A tryptophan on a β-strand stood at the center of the site on this target, a mannose-6-phosphate isomerase-like protein of the cupin superfamily from Actinomycetota. A helix flanked it on one side, with further strands and loops on the other. Every structure here was modeled, and every effect on binding is a prediction rather than a measurement.

The target sequence: MSRTAAPLSLSALVELVQDLAADPSTWAPRLERHPDRRWWTRLAGDDTVDVWLITWPGGGSTDLHDHGSSSAAFTVVEGVLEEVRPEPSGGLEAADLREGQVQWVAPGVVHDVRNATSTPAASIHAYSPPLEQMTYYRRAPGGLEPAYTITGDEPEQAW

The starting design, a 76-residue minibinder: MEKIKIEIEEEEITVKLERDNGDVILEVILKKYKNNGSNKTYWAPDHQPFDPKHRKYSKKILDAVEEILKELKKEQ

Predicted starting complex, target first:
């Protein structure tokens, strides 16, 4: 029988990551920084929500992807991240997230998250329902097109 | 007191949280996107990250946004 727990609202996801970020005892002892790769660990999870701590070396990125049917929220606890989203016209727009800022991601939204700086960054991410798949996109003359889909519950599926 | 104002245009829906004097506290713009390789369109939010000072307002605006997105999805 498949899991059918009701997902959290966008506002509940935002509040969750903000609460966790505001209490370093929930994440700081778990934090690992790696100079050459992103690193992640699950902070909490159940049938409704998964919560991950992610660290980013300078230059680390996710590439353009969605979260399938899941909603997401994330907040920066160390350093600065850059989020890139498509525009309806086919271009891309970037925005920085500094410590304390929070971003939310509705189902189907495509974005790329990266550490465009030379210093390490860290962030807390929550997904509801827990991730099941992510489609990755490439740029094309008419905008973005799907390239491939990866199934799994981890926030990094690129190999 | 804060209120939600919704402005609807053919390609954009703007959801604003405003103070009584009309000052905008937060704004979320829902834009119409086209799927590549399809004639279908979908609505998605286009917005900046929220600052810490906006925390007490995020529930009110996001609940409104999520309700609108649910209604728009019924048309897709």
């Amino acid at each position: 029988m498949s899991r059918t727990a009701a997902p959290l609202s966008l506002s509940a996801l935002v509040e969750l990551v903000q609460d966790l970020a505001a209490d370093p005892s929930t994440w700081a002892p778990r934090l690992e920084r790696h100079p050459d790769r992103r690193w992640w660990t699950r902070l909490a999870g159940d049938d409704t929500v998964d919560v991950w701590l992610i660290t980013w070396p300078g230059g680390g990125s996710t590439d353009l992807h969605d979260h399938g049917s899941s909603s997401a929220a994330f907040t920066v606890v160390e350093g600065v991240l850059e989020e890139v989203r498509p525009e309806p016209s086919g271009g891309l727009e970037a925005a920085d997230l500094r410590e304390g800022q929070v971003q939310w991601v509705a189902p189907g939204v495509v974005h790329d998250v990266r550490n465009a700086t030379s210093t390490p960054a860290a962030s807390i991410h929550a997904y509801s329902p827990p991730l099941e798949q992510m489609t990755y996109y490439r740029r094309a003359p008419g905008g973005l097109e799907p390239a491939y889909t990866i199934t799994g519950d981890e926030p990094e599926q690129a190999w | 007191m804060e209120k939600i104002k919704i402005e609807i245009e053919e390609e954009e829906i703007t959801v604003k949280l405003e103070r009584d004097n009309g000052d905008v506290i937060l704004e979320v713009i829902l834009k119409k996107y086209k799927n590549n390789g399809s004639n279908k369109t979908y609505w998605a939010p286009d917005h900046q990250p929220f600052d810490p000072k906006h925390r007490k307002y995020s529930k009110k605006i996001l609940d409104a946004v999520e309700e609108i997105l649910k209604e728009l999805k019924k048309e897709q």

The binder surrounded that tryptophan, Trp104, with its own Val28, Pro45, Phe50, Leu62 and Val65, and laid its helix against the target's.

The first variant had lysine in place of the binder's Asp46, a loop residue close to the like charge of the target's Glu87. For this variant, the predicted strength of binding grew. Lys46 made a backbone hydrogen bond with the target's Arg85, and the neighboring His47 gained one to the target's Glu83. Relief of charge repulsion probably let the loop settle. Lys46 was carried forward in the best design so far.

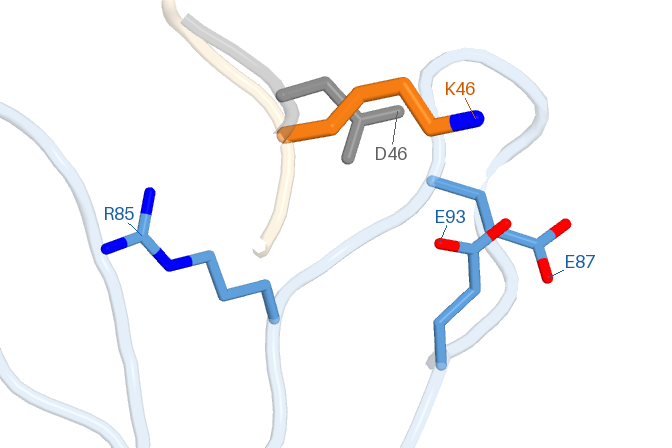
Lysine in place of Asp46 near the target's Arg85, Glu87 and Glu93, with the old side chain gray, the new one orange and target residues blue. Each close-up shows one of several predicted models, with close polar atoms joined by dashes; some don't hold up in repeat predictions, and the text doesn't count them.

Methionine was tried in place of Ser58, which only grazed the target's Ser11 and Val14 from the binder's helix. The substitution rendered the modeled binder less potent than the best design so far. Met58 reached Val14, but several contacts elsewhere disappeared, so the longer side chain may have nudged the binder out of position.

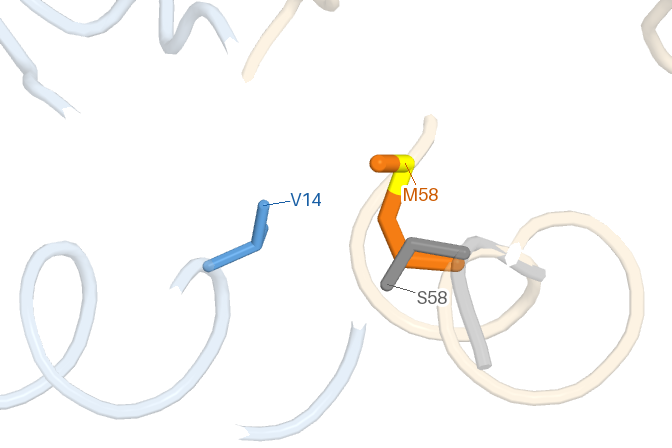
Methionine in place of Ser58, beside the target's Val14.

One variant combined tyrosine in place of Phe50 with threonine in place of Lys59. In the binder's loop, Phe50 lay against the target's Trp104 and hydrogen-bonded to Val102, backbone to backbone; in the helix, Lys59 touched the target's Ser11. With both made, the best design so far was predicted to be by far the better binder. The old contacts at both positions survived, and Thr59 added a hydrogen bond to the target's Glu15, leaving the drop unexplained and neither substitution singled out.

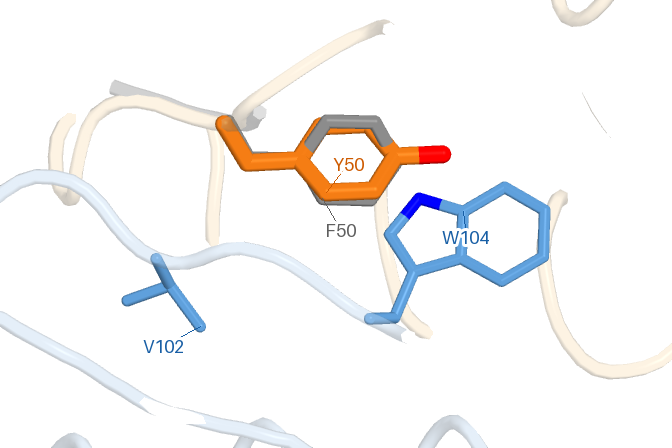
Tyrosine in place of Phe50, with the target's Val102 and Trp104.

Lysine in place of Arg55 came together with glutamine in place of Leu62, both in the binder's helix. Arg55 rested on the target's Gln18 and formed a salt bridge with Asp19, while Leu62 nestled among the target's Ser11, Val14 and Trp104. According to the model, the pair decreased binding sharply. The binder could not be placed reliably, so there were no new contacts to interpret.

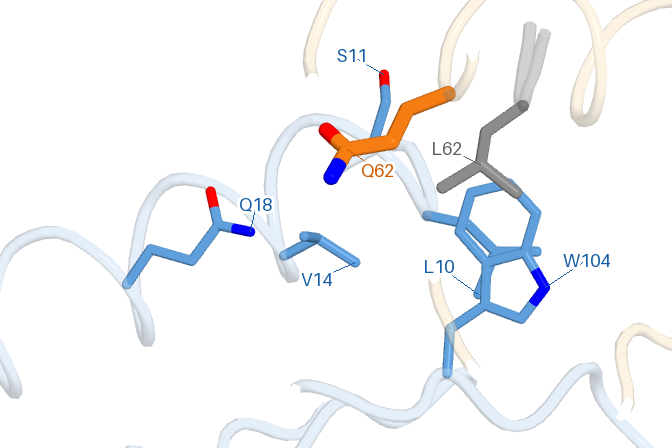
Glutamine in place of Leu62, with the target's Leu10, Ser11, Val14, Gln18 and Trp104.

Next came tyrosine in place of Asn36 and valine in place of Pro45. From a binder loop, Asn36 touched the target's Leu144 and Glu145 and hydrogen-bonded to the Leu144 backbone. Pro45, on a strand, met the target's Trp104 and Val109 and made a backbone hydrogen bond with Arg85. The computed strength of binding shrank. Tyr36 touched only Gly142, and Val45 lost Val109 while keeping the rest; either change could have been responsible.

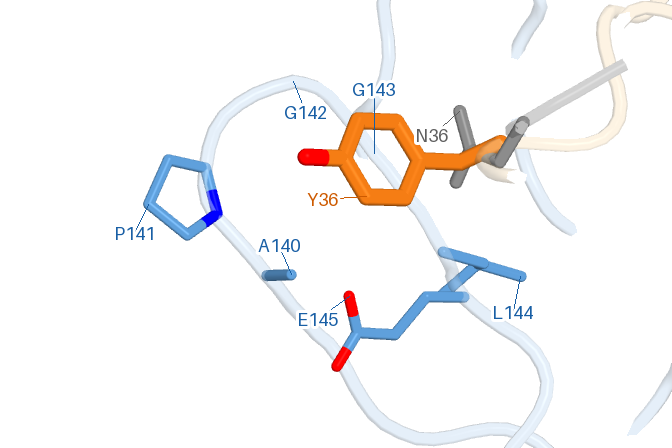
Tyrosine in place of Asn36, beside the target's stretch from Ala140 to Glu145.

Phenylalanine was put in place of Tyr33, a binder strand residue that covered the target's Pro86, Glu87 and Pro88 and hydrogen-bonded to the Pro86 backbone. This left the binder about equally potent in the prediction, and it was not kept. Phe33 covered the same residues without the bond, suggesting that the ring mattered more than its hydroxyl.

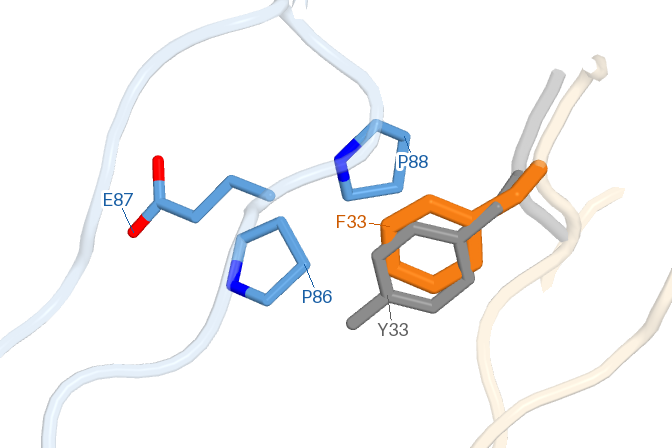
Phenylalanine in place of Tyr33, over the target's Pro86, Glu87 and Pro88.

Glutamine in place of Leu62 was then tested alone, at the spot enclosed by the target's Ser11, Val14 and Trp104. The best design so far was expected to remain much the better binder. Gln62 touched the same neighbors, but an amide probably paid heavily for shedding water between a valine and an indole ring. This substitution could have accounted for the earlier result with Lys55, whose own effect stayed unknown.

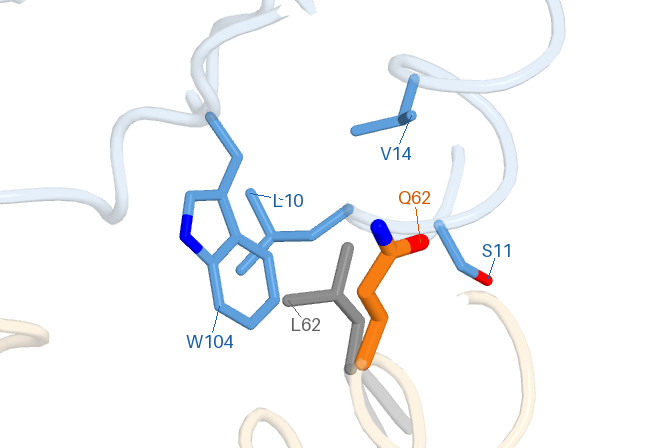
Glutamine in place of Leu62, among the target's Leu10, Ser11, Val14 and Trp104.

Farther along the binder's helix, alanine went in place of Glu66, which lay against the target's Ser9 and Leu10 and hydrogen-bonded to the Leu10 backbone. In the model, this decreased binding. Ala66 scarcely reached Leu10. The first turn of a helix exposes backbone NH groups, and glutamate likely had the length and charge to cap the target's helix there.

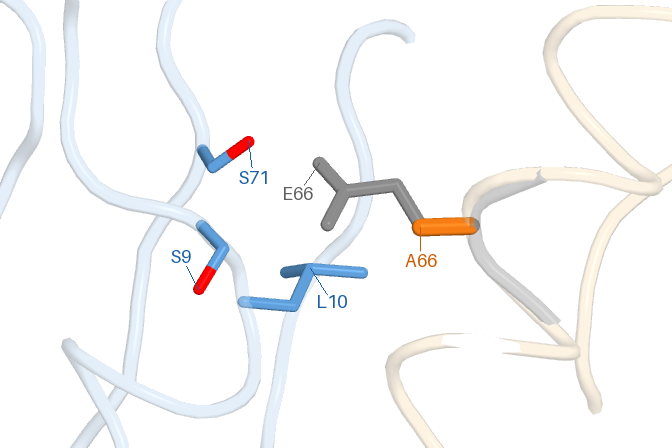
Alanine in place of Glu66, near the target's Ser9, Leu10 and Ser71.

Another variant had glutamine in place of Lys59, the binder residue leaning on the target's Ser11. Its predicted binding strength held about steady, and lysine was retained. Gln59 kept that contact, so a flexible polar side chain apparently sufficed without a positive charge.

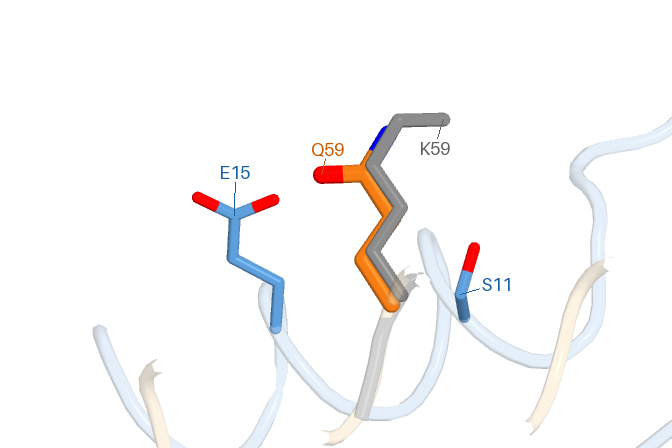
Glutamine in place of Lys59, near the target's Ser11 and Glu15.

Arginine in place of Lys32 was paired with asparagine in place of Glu66. The binder's Lys32, on a strand, just brushed the target's Pro88, whereas Glu66 held the start of the target's helix. The pair rendered the modeled binder far less potent. Arg32 remained marginal, and Asn66 lost the hydrogen bond and hardly met Leu10. The alanine result made position 66 the likelier cause, though arginine was never tested alone.

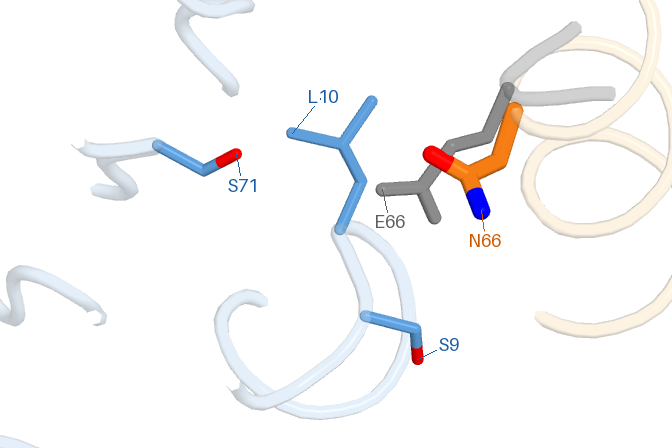
Asparagine in place of Glu66, near the target's Ser9, Leu10 and Ser71.

Phenylalanine was introduced in place of His47, a binder loop residue that hydrogen-bonded to the target's Glu83 and Gln103 and lay against Glu83, Ala95 and Leu97. The best design so far came out as the better predicted binder. Phe47 kept the packing and added Ala94, but made neither bond. A large nonpolar ring pressed against the Glu83 carboxylate may have been unfavorable.

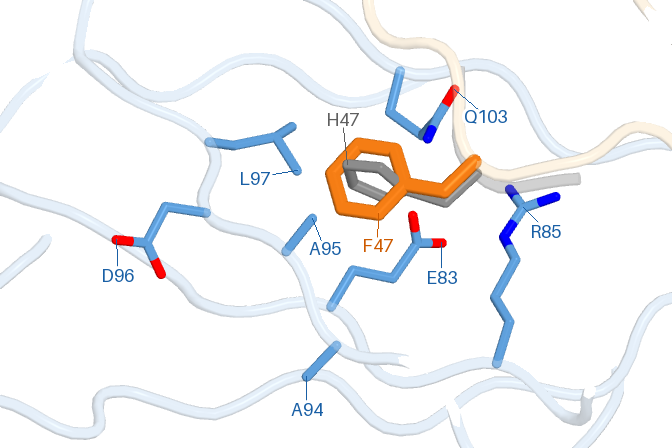
Phenylalanine in place of His47, with target residues including Glu83, Ala94, Ala95, Leu97 and Gln103.

Tryptophan in place of Phe50 was combined with isoleucine in place of Leu62, changing two binder residues that both touched the target's Trp104. Computed binding decreased greatly. Both kept their contacts and Ile62 also reached the target's Leu10, but distant hydrogen bonds from the binder's Tyr33 and Asn36 vanished. Extra bulk at 50 or β-branching at 62 may have shifted the fit; the two could not be separated.

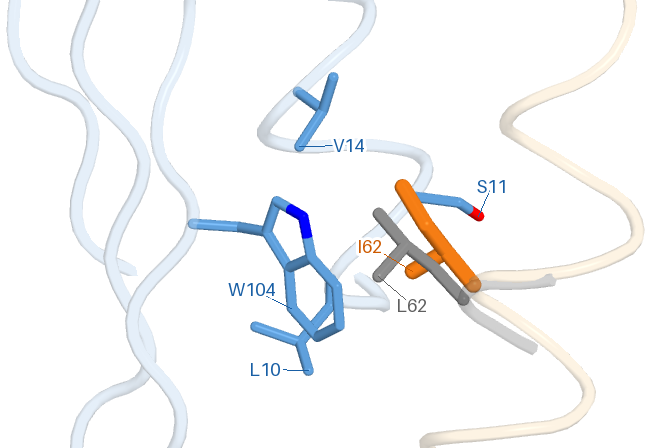
Isoleucine in place of Leu62, among the target's Leu10, Ser11, Val14 and Trp104.

Tyrosine then went in place of the binder's Lys59, beside the target's Ser11. For this variant, the predicted strength of binding fell. Tyr59 made only glancing contact with Ser11, perhaps because a rigid ring could not follow the surface as lysine and glutamine did.

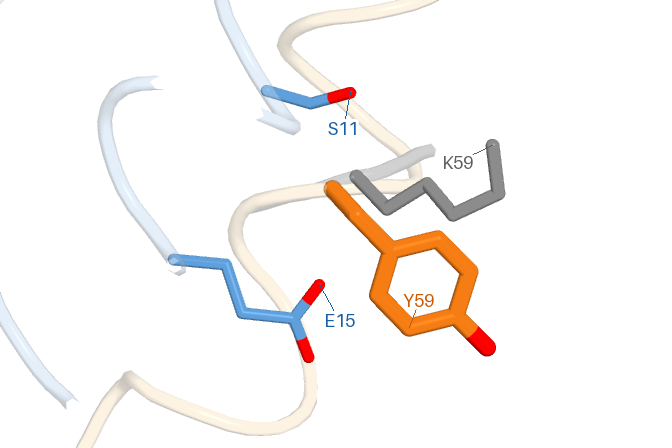
Tyrosine in place of Lys59, near the target's Ser11 and Glu15.

Phenylalanine in place of Tyr33 returned alongside isoleucine in place of Phe50. Tyr33 spanned the target's Pro86 to Pro88, and Phe50 touched Trp104 while pairing with the Val102 backbone. Together they rendered the binder more potent in the prediction, and both joined Lys46 in the best design so far. Phe33 again kept its packing without the hydrogen bond; Ile50 kept the backbone pairing but left Trp104. Since Phe33 alone had been neutral, isoleucine probably supplied the gain. The contacts did not show why, although β-branched residues favor the extended backbone that such pairing needs.

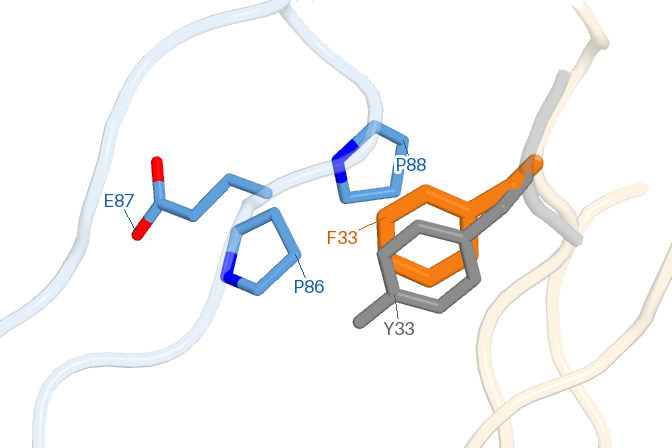
Phenylalanine in place of Tyr33, against the target's Pro86, Glu87 and Pro88.

On that background, proline in place of His47 was tried with leucine in place of Asp51. In the binder's loop, His47 hydrogen-bonded to the target's Glu83 and Gln103, and Asp51 to Gln101. The best design so far was roughly matched as a predicted binder and stayed unchanged. Those bonds were lost, but Pro47 met the target's Arg85 and Glu93, and Leu51 rested on Gln101. The binder's Lys46 traded its Arg85 bond for a salt bridge with Glu93, possibly compensating.

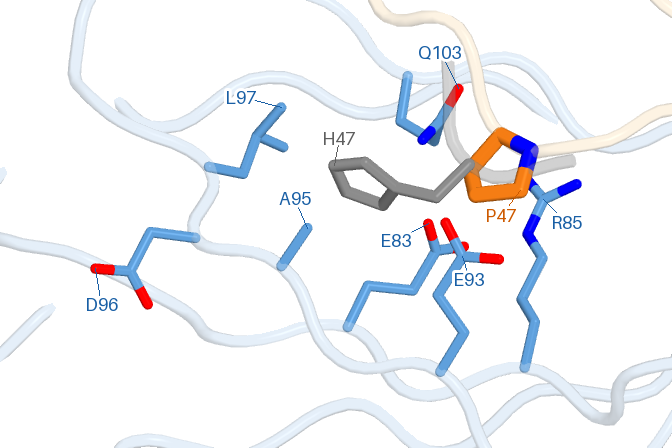
Proline in place of His47, with target residues including Glu83, Arg85, Glu93 and Gln103.

Proline in place of His47 was also tested alone, again replacing the partner of the target's Glu83 and Gln103. According to the model, binding was essentially unaffected, and histidine stayed. Pro47 touched Arg85, Glu93 and Ala95, and the Lys46 salt bridge reappeared. Unlike phenylalanine, proline moved away from Glu83 and seemed to offer the loop an equivalent arrangement. By comparison, Leu51 had evidently made little difference.

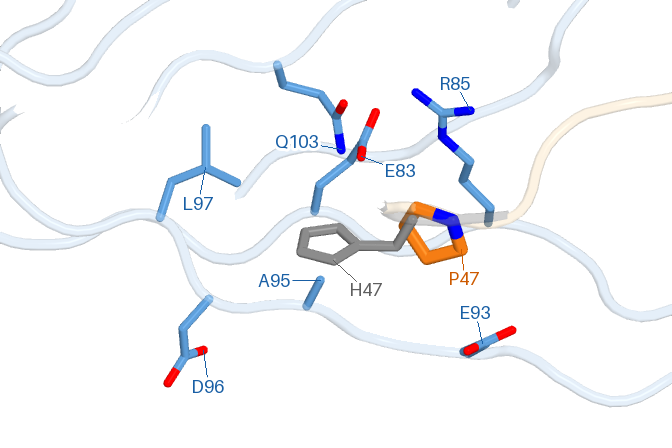
Proline in place of His47, with target residues including Glu83, Arg85, Glu93 and Ala95.

The best design overall carried Phe33, Lys46 and Ile50. It was predicted to bind better than the start, with a confidently modeled interface.

Its sequence: MEKIKIEIEEEEITVKLERDNGDVILEVILKKFKNNGSNKTYWAPKHQPIDPKHRKYSKKILDAVEEILKELKKEQ

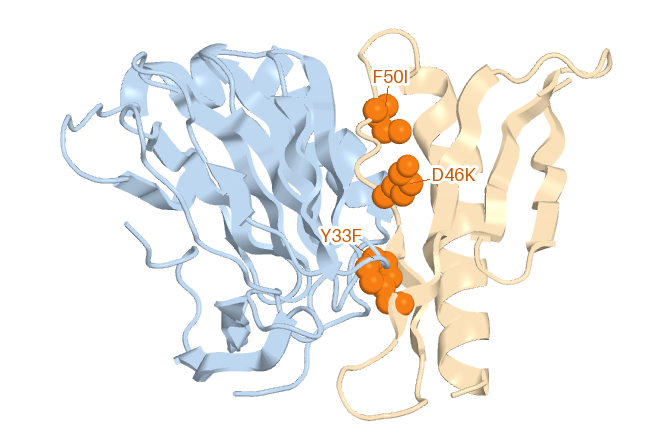
The whole final complex, with the target pale blue, the binder pale orange and side chains that differ from the start as orange spheres.

The predictions favored a binder that surrounded the target's Trp104 with nonpolar side chains, notably leucine at 62 against Val14, and capped the target's helix at Leu10 with glutamate at 66. In the binder's loop they favored lysine over aspartate at 46, near the target's Glu87, histidine or proline at 47, and probably isoleucine at 50, paired with the Val102 backbone. Either aromatic ring tried at 33 served over Pro86 to Pro88, as did lysine or glutamine at 59. They argued against glutamine at 62, short side chains at 66, methionine at 58, tyrosine at 59 and phenylalanine at 47. Larger rings at 50 were also suspect, though tested only alongside other substitutions.